The target is a HAD family hydrolase from Halobacteriales.

Target sequence: MTEYDGVFFDIGGVILDLTSVKDGHVDFLTRLAEQEGVENVETFIEEWRSTLGTYFRERNGTEYRRAKTGYQHAVDTAIGYELPEPKWMPAFEAASTTCLEPNPAAAETIRTLDRAGLYLGVISDIDTWEAESMLAQFDTADRFDHITTSEEVGRTKPDRAIFETAIEKAPIEPEQCLYVGDRYEHDMKGGSQIGLVTVAYGGSATEHADSAAVDHVIDDLGELCDLVGL

Starting minibinder: GMTKGLRKAVLRVLYKVASVLERNPKASKEEIKKIKEEFWPKLIEAVEKFKAENGDDSDYEDALEEARKMLETTIEVMDIKKFR

Predicted structure:
Amino acid sequence: MTEYDGVFFDIGGVILDLTSVKDGHVDFLTRLAEQEGVENVETFIEEWRSTLGTYFRERNGTEYRRAKTGYQHAVDTAIGYELPEPKWMPAFEAASTTCLEPNPAAAETIRTLDRAGLYLGVISDIDTWEAESMLAQFDTADRFDHITTSEEVGRTKPDRAIFETAIEKAPIEPEQCLYVGDRYEHDMKGGSQIGLVTVAYGGSATEHADSAAVDHVIDDLGELCDLVGL
Amino acid sequence: GMTKGLRKAVLRVLYKVASVLERNPKASKEEIKKIKEEFWPKLIEAVEKFKAENGDDSDYEDALEEARKMLETTIEVMDIKKFR
Repeated sequence: MTEYDGVFFDIGGVILDLTSVKDGHVDFLTRLAEQEGVENVETFIEEWRSTLGTYFRERNGTEYRRAKTGYQHAVDTAIGYELPEPKWMPAFEAASTTCLEPNPAAAETIRTLDRAGLYLGVISDIDTWEAESMLAQFDTADRFDHITTSEEVGRTKPDRAIFETAIEKAPIEPEQCLYVGDRYEHDMKGGSQIGLVTVAYGGSATEHADSAAVDHVIDDLGELCDLVGL
Repeated sequence: GMTKGLRKAVLRVLYKVASVLERNPKASKEEIKKIKEEFWPKLIEAVEKFKAENGDDSDYEDALEEARKMLETTIEVMDIKKFR
């Protein structure tokens, strides 16, 4: 008898290996520097990263700020002129294709859970276009029943709104769904407040494993299959 | 490099770094420098303690260099993630 009928996933740090994002940003900006004739690539990268960091830090509470807007602003600032999206997005896409990697066992775990008939969802603080692109690249997009993003909702985790939107789409009670994340405040406390069964996968989530907001701890994503009885 | 057990010991310290950064999303460059200065000795201690307690024979200097890289990676990853 399985106690769980669904699994929700965070993308960043769960499905997606975040160290590959760092490599992707370097690759993107190296390509863009070559394309635009930028002489000091290291300074270009540092300015882009600094501008993007400031853009996100200016966020008001849990209000979502679109990443594409931040990428555009950071490109314009670092390069010193307005470079429209069609001029930089191909380099961004090429870098993503070259560099982004899923975490170990992520694609196989998602595939196994899907074949077992579980509901699969995404709850992530990300632009929808970016989530869709990553999941397609990892051959997992067609296995998710629904994807809920902060761009869609306008609010980030741990705001109830993103969790409530995701749960409303699912035909399953939240107490019958696992939610796997790596951040304590965003994922564990956020998911727990709405009745999701929380699974800590590294990060601050695992650091707070003794909290009432953390129901399970895993070291490897394949352990999700064990939790659901496979 | 590191053995699997030693890597887990180092990661437990790095999860604390992640938690600190998560609670201070507007941390300045200077505050991040202070966090690194606080946690580097704790990483050294974790490596030394694990090796002594478990008879781990991995190369000490290689293990410290890998731990240092993991600390820098943790900070960069948290910078990417906490702003979203």

All structures and changes in binding described here are computed, not measured.

The first mutant has histidine in place of Phe83, a helix 3 residue that rests against the target's Gly53, Phe56 and Arg57 and hydrogen-bonds through its backbone to Arg59. Predicted affinity falls sharply, and the binder cannot be placed with confidence. The smaller, more polar ring probably suits this surface poorly.

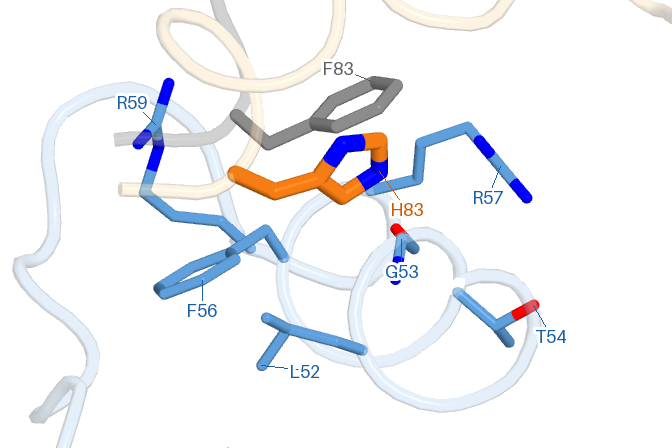
Histidine (orange) in place of Phe83 (gray), overlaid on the parent pose beside target Gly53, Phe56 and Arg57 (blue). Each close-up shows one of several predicted models, with close polar atoms joined by dashes; the description keeps to bonds found in a majority of the models.

In helix 1, arginine is tried in place of Glu22, which touches target Arg183 and hydrogen-bonds to Ser204 and the Glu185 backbone. This mutant is predicted to bind worse and yields no reliable complex. Arginine likely fails to replace a hydrogen-bond acceptor, and it brings positive charge toward target Arg183.

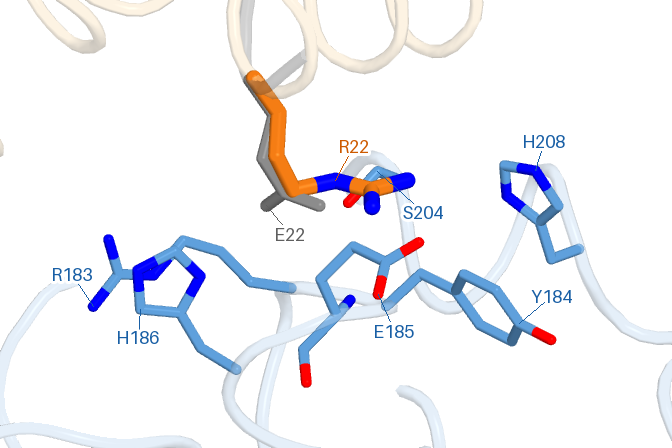
Arginine in place of Glu22, overlaid near target Arg183, Glu185 and Ser204.

Glutamate in place of Lys29 reverses a charge in helix 2, at a position with no consistent target contact. The mutation is expected to enhance affinity and enters the parent sequence. Glu29 makes no consistent contact either, but target Glu207 gains a salt bridge to binder Lys16 and trades contact with binder Tyr15 for Ser19. The benefit appears indirect, and its cause is unclear.

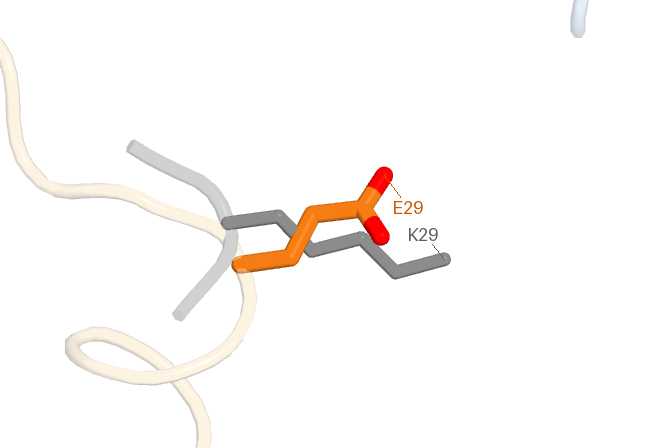
Glutamate in place of Lys29, with no target residue close enough to show.

Histidine in place of Phe83 is now tested in the new parent, where phenylalanine lies against target Phe56 and Arg57 and keeps its backbone bond to Arg59. The change is again computed to be strongly unfavorable, leaving the binding mode uncertain. Glu29 evidently does not make up for losing the larger, less polar ring.

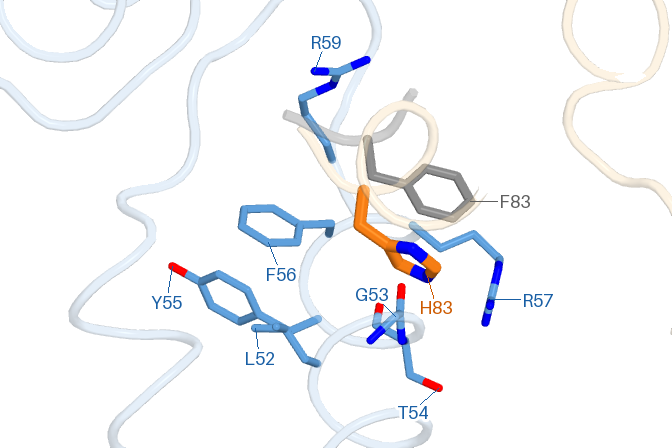
Histidine in place of Phe83, overlaid near target Phe56, Arg57 and Arg59.

Leucine in place of Val77 enlarges a helix 3 side chain that touches target Leu18. Predicted affinity is essentially unchanged, so valine stays. Leucine keeps the Leu18 contact, while other contacts along the helix are both gained and lost. The site seems to accept either aliphatic side chain.

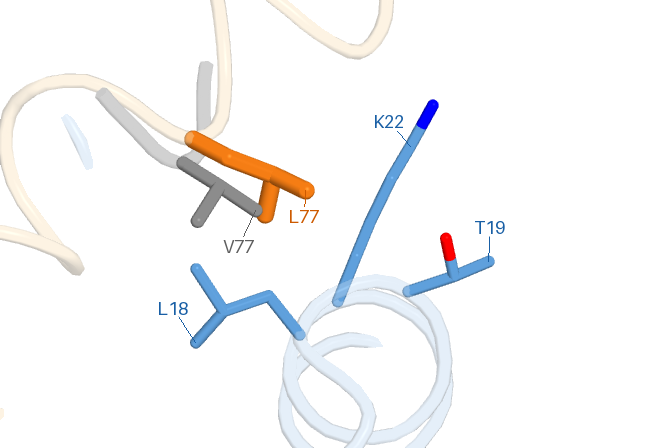
Leucine in place of Val77, beside target Leu18, Thr19 and Lys22.

One turn along, asparagine goes in place of Ile80, which only grazes target His25. This is expected to reduce affinity greatly, and no dependable pose emerges. So light a contact does not explain the loss, although asparagine's polarity and low helix propensity could both contribute.

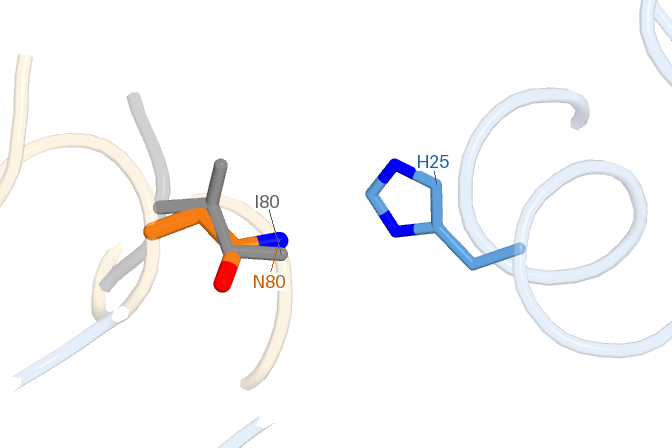
Asparagine in place of Ile80, overlaid near target His25.

Another mutant carries leucine in place of Glu22, which in this parent touches target Glu185 and hydrogen-bonds to His186 and Ser204. It is predicted to bind far worse, with its position on the target unresolved. The likely reason is that a hydrocarbon side chain cannot satisfy these polar partners.

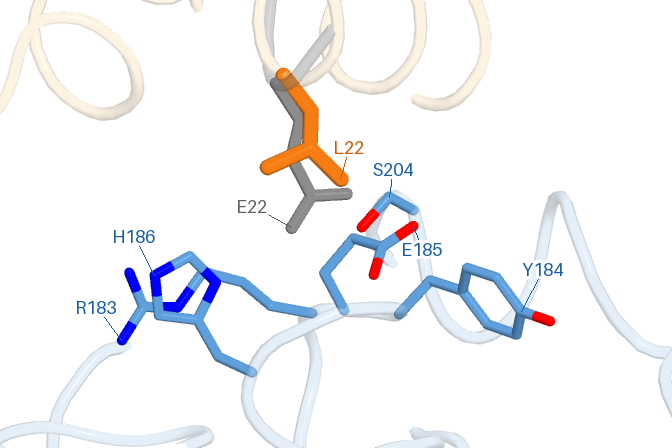
Leucine in place of Glu22, overlaid near target Glu185, His186 and Ser204.

Glutamine in place of Glu76 neutralizes a helix 3 residue lying against target Lys22. Predicted affinity falls, and the modelled complex becomes unreliable. Because the two side chains are similar in size, lost attraction to the target's nearby Lys22 and Arg49 is a plausible cause.

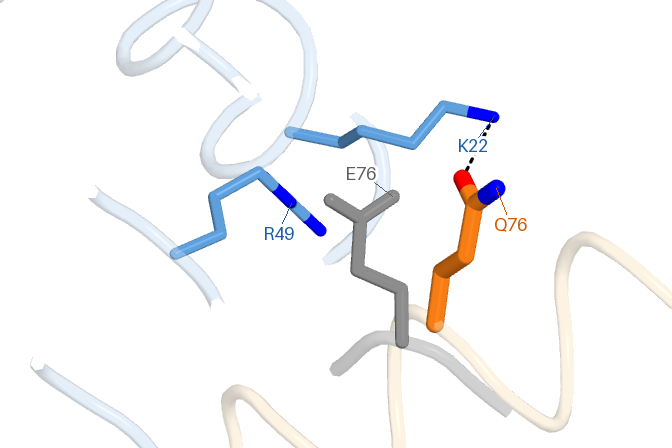
Glutamine in place of Glu76, with target Lys22 and Arg49.

At the binder's C-terminus, isoleucine goes in place of Arg84. On the target, the arginine touches Phe56, forms a salt bridge with Glu130, and hydrogen-bonds to Tyr71 and, through its backbone, Arg59. Predicted affinity rises sharply, and Ile84 joins Glu29 in the parent sequence.

Ile84 settles against target Ile126 and Met134 and makes backbone-to-backbone hydrogen bonds with Gly12 and Asp125. Binder Phe83 shifts too, leaving target Arg57 and Arg59 for a largely hydrophobic pocket, while binder Lys26, Ile80 and Lys81 gain contacts with target Arg57, Lys22 and Gly12, respectively. A compact nonpolar residue probably lets the whole tail seat more snugly, outweighing the lost salt bridge.

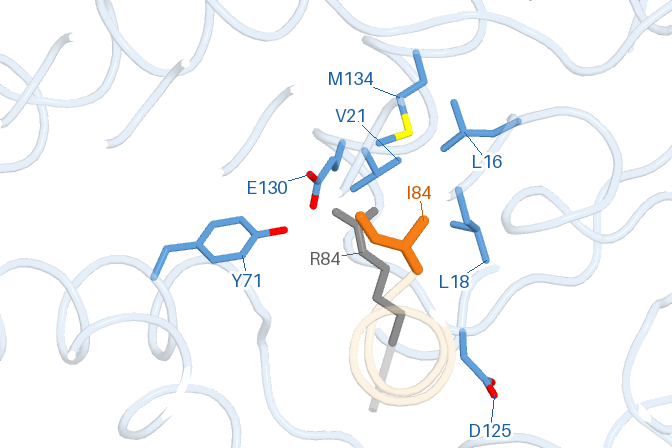
Isoleucine in place of Arg84, with the earlier binder overlaid on the new pose near target Tyr71, Asp125, Glu130 and Met134.

Threonine in place of Ser19 adds a methyl group to a helix 1 residue that touches target Ser204 and hydrogen-bonds to His208. The mutation is computed to be roughly neutral and is not kept. Threonine rests against His208 without the hydrogen bond, while binder Arg23 gains a salt bridge to target Glu185, perhaps offsetting the loss.

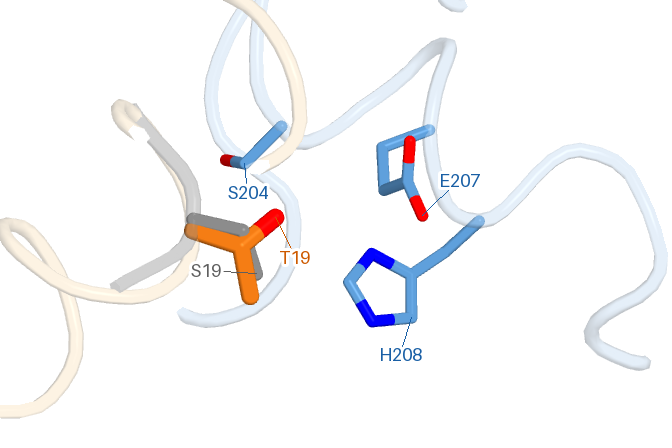
Threonine in place of Ser19, beside target Ser204, Glu207 and His208.

Aspartate in place of Glu22 shortens the side chain but retains its charge. The glutamate now lies against target Arg183, Glu185 and His186, hydrogen-bonding to the backbone from Tyr184 to His186 and to the His186 and Ser204 side chains. The mutant is predicted to bind worse. Aspartate preserves most of these bonds but misses the His186 backbone, and it no longer touches Arg183. Charge alone therefore seems insufficient without glutamate's reach.

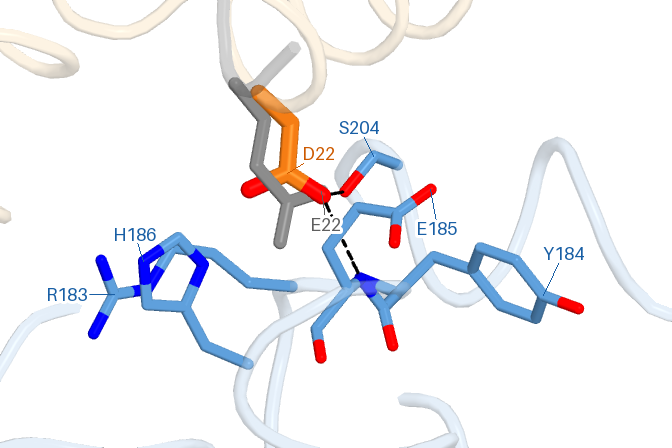
Aspartate in place of Glu22, among target Tyr184, Glu185, His186 and Ser204.

Tyrosine in place of Phe83 adds a hydroxyl to the ring, now surrounded by target His25, Leu52, Phe56, Ala67 and Tyr71. Predicted affinity holds about level, and the parent keeps phenylalanine. Tyrosine touches the same residues, suggesting that the six-membered ring does the work and the hydroxyl is merely tolerated.

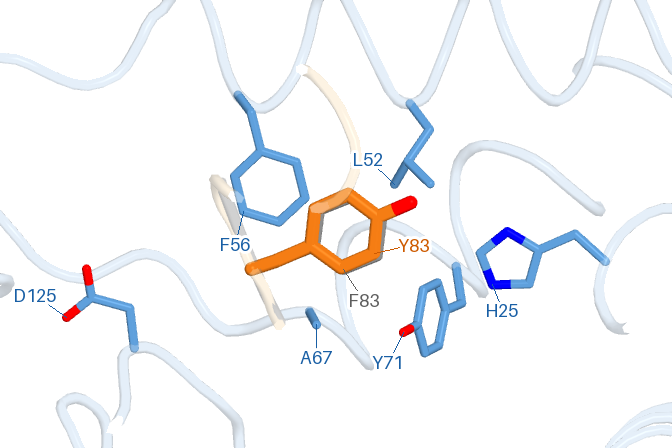
Tyrosine in place of Phe83, among target His25, Leu52, Phe56, Ala67 and Tyr71.

Leucine is tried in place of Lys81 in helix 3. This lysine forms salt bridges with target Asp10 and Asp182, hydrogen-bonds to the Gly12 backbone, and touches Leu18 and the like-charged Arg183. A large drop in predicted affinity follows. Leucine retains only the Leu18 contact, and binder Glu76 loses its salt bridge to target Arg49. Pairing with the aspartates apparently matters much more than any repulsion from Arg183.

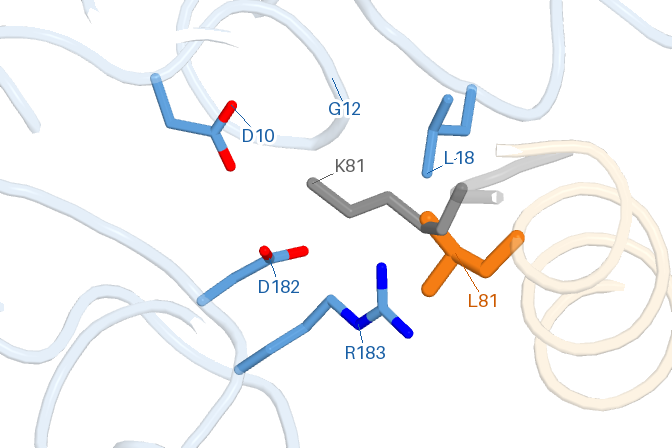
Leucine in place of Lys81, with target Asp10, Gly12, Leu18, Asp182 and Arg183.

Threonine in place of Val77 exchanges a methyl for a hydroxyl next to target Leu18. The exchange is computed to be highly unfavorable, and no trustworthy pose results. Since the larger leucine is tolerated in an earlier parent and threonine resembles valine in shape, polarity is the likely problem.

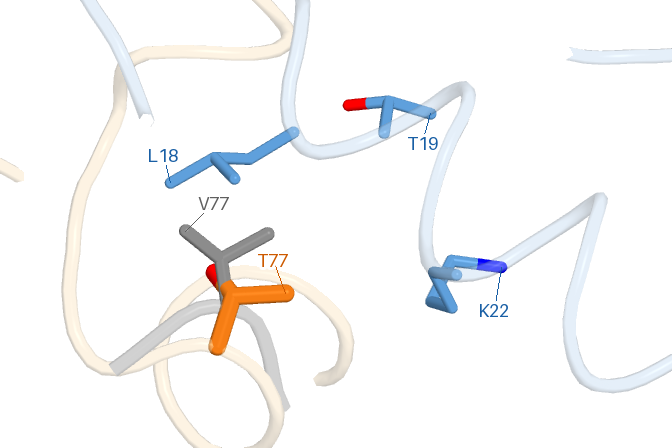
Threonine in place of Val77, overlaid near target Leu18, Thr19 and Lys22.

Glutamine in place of Glu22 keeps the length but removes the charge of the side chain bonded to target Ser204 and the Tyr184 to His186 segment. It is expected to reduce affinity severely. Glutamine keeps only the Arg183 contact and the Ser204 hydrogen bond, and binder Lys16, Ser19 and Glu76 also lose polar interactions. That target segment begins a helix, where exposed backbone NH groups probably favor a carboxylate over a neutral amide.

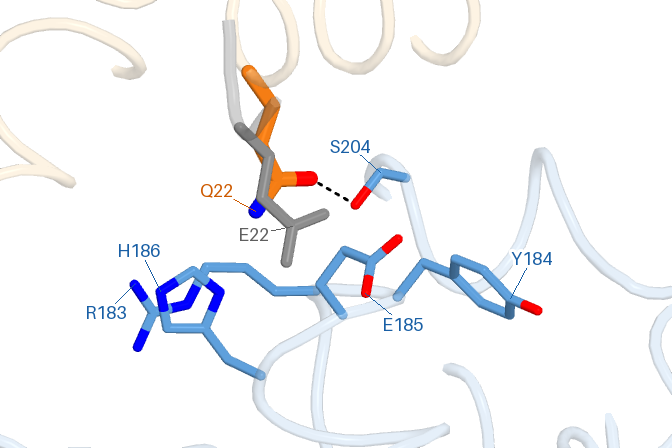
Glutamine in place of Glu22, beside target Arg183, Tyr184, Glu185, His186 and Ser204.

The best design has glutamate in place of Lys29 and isoleucine in place of Arg84. It is predicted to bind far better than the starting minibinder, through a confidently modelled interface.

Final sequence: GMTKGLRKAVLRVLYKVASVLERNPKASEEEIKKIKEEFWPKLIEAVEKFKAENGDDSDYEDALEEARKMLETTIEVMDIKKFI

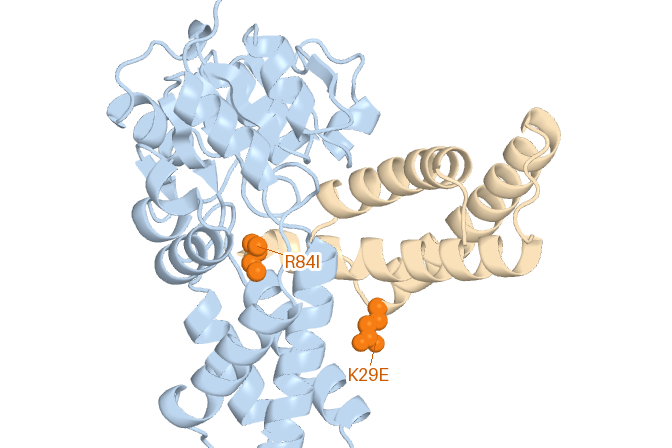
The final complex, with the target pale blue, the binder pale orange, and binder Glu29 and Ile84 as orange spheres.

The predictions favor a binder with two charged anchors: Glu22, reaching the start of the target helix at Tyr184, and Lys81, pairing with target Asp10 and Asp182. An acidic residue at binder position 76, facing target Lys22 and Arg49, supports them. Glutamate is also preferred to lysine at position 29, although it has no steady partner on the target.

Around the binder's C-terminal end, they favor hydrophobic packing: valine or leucine at 77, isoleucine at 80, phenylalanine or tyrosine at 83, and isoleucine rather than arginine at 84. Position 19 accepts serine or threonine. They argue against shortening, neutralizing or reversing the charge of Glu22, removing the charge at 76 or 81, placing polar side chains at 77 or 80, and using histidine at 83.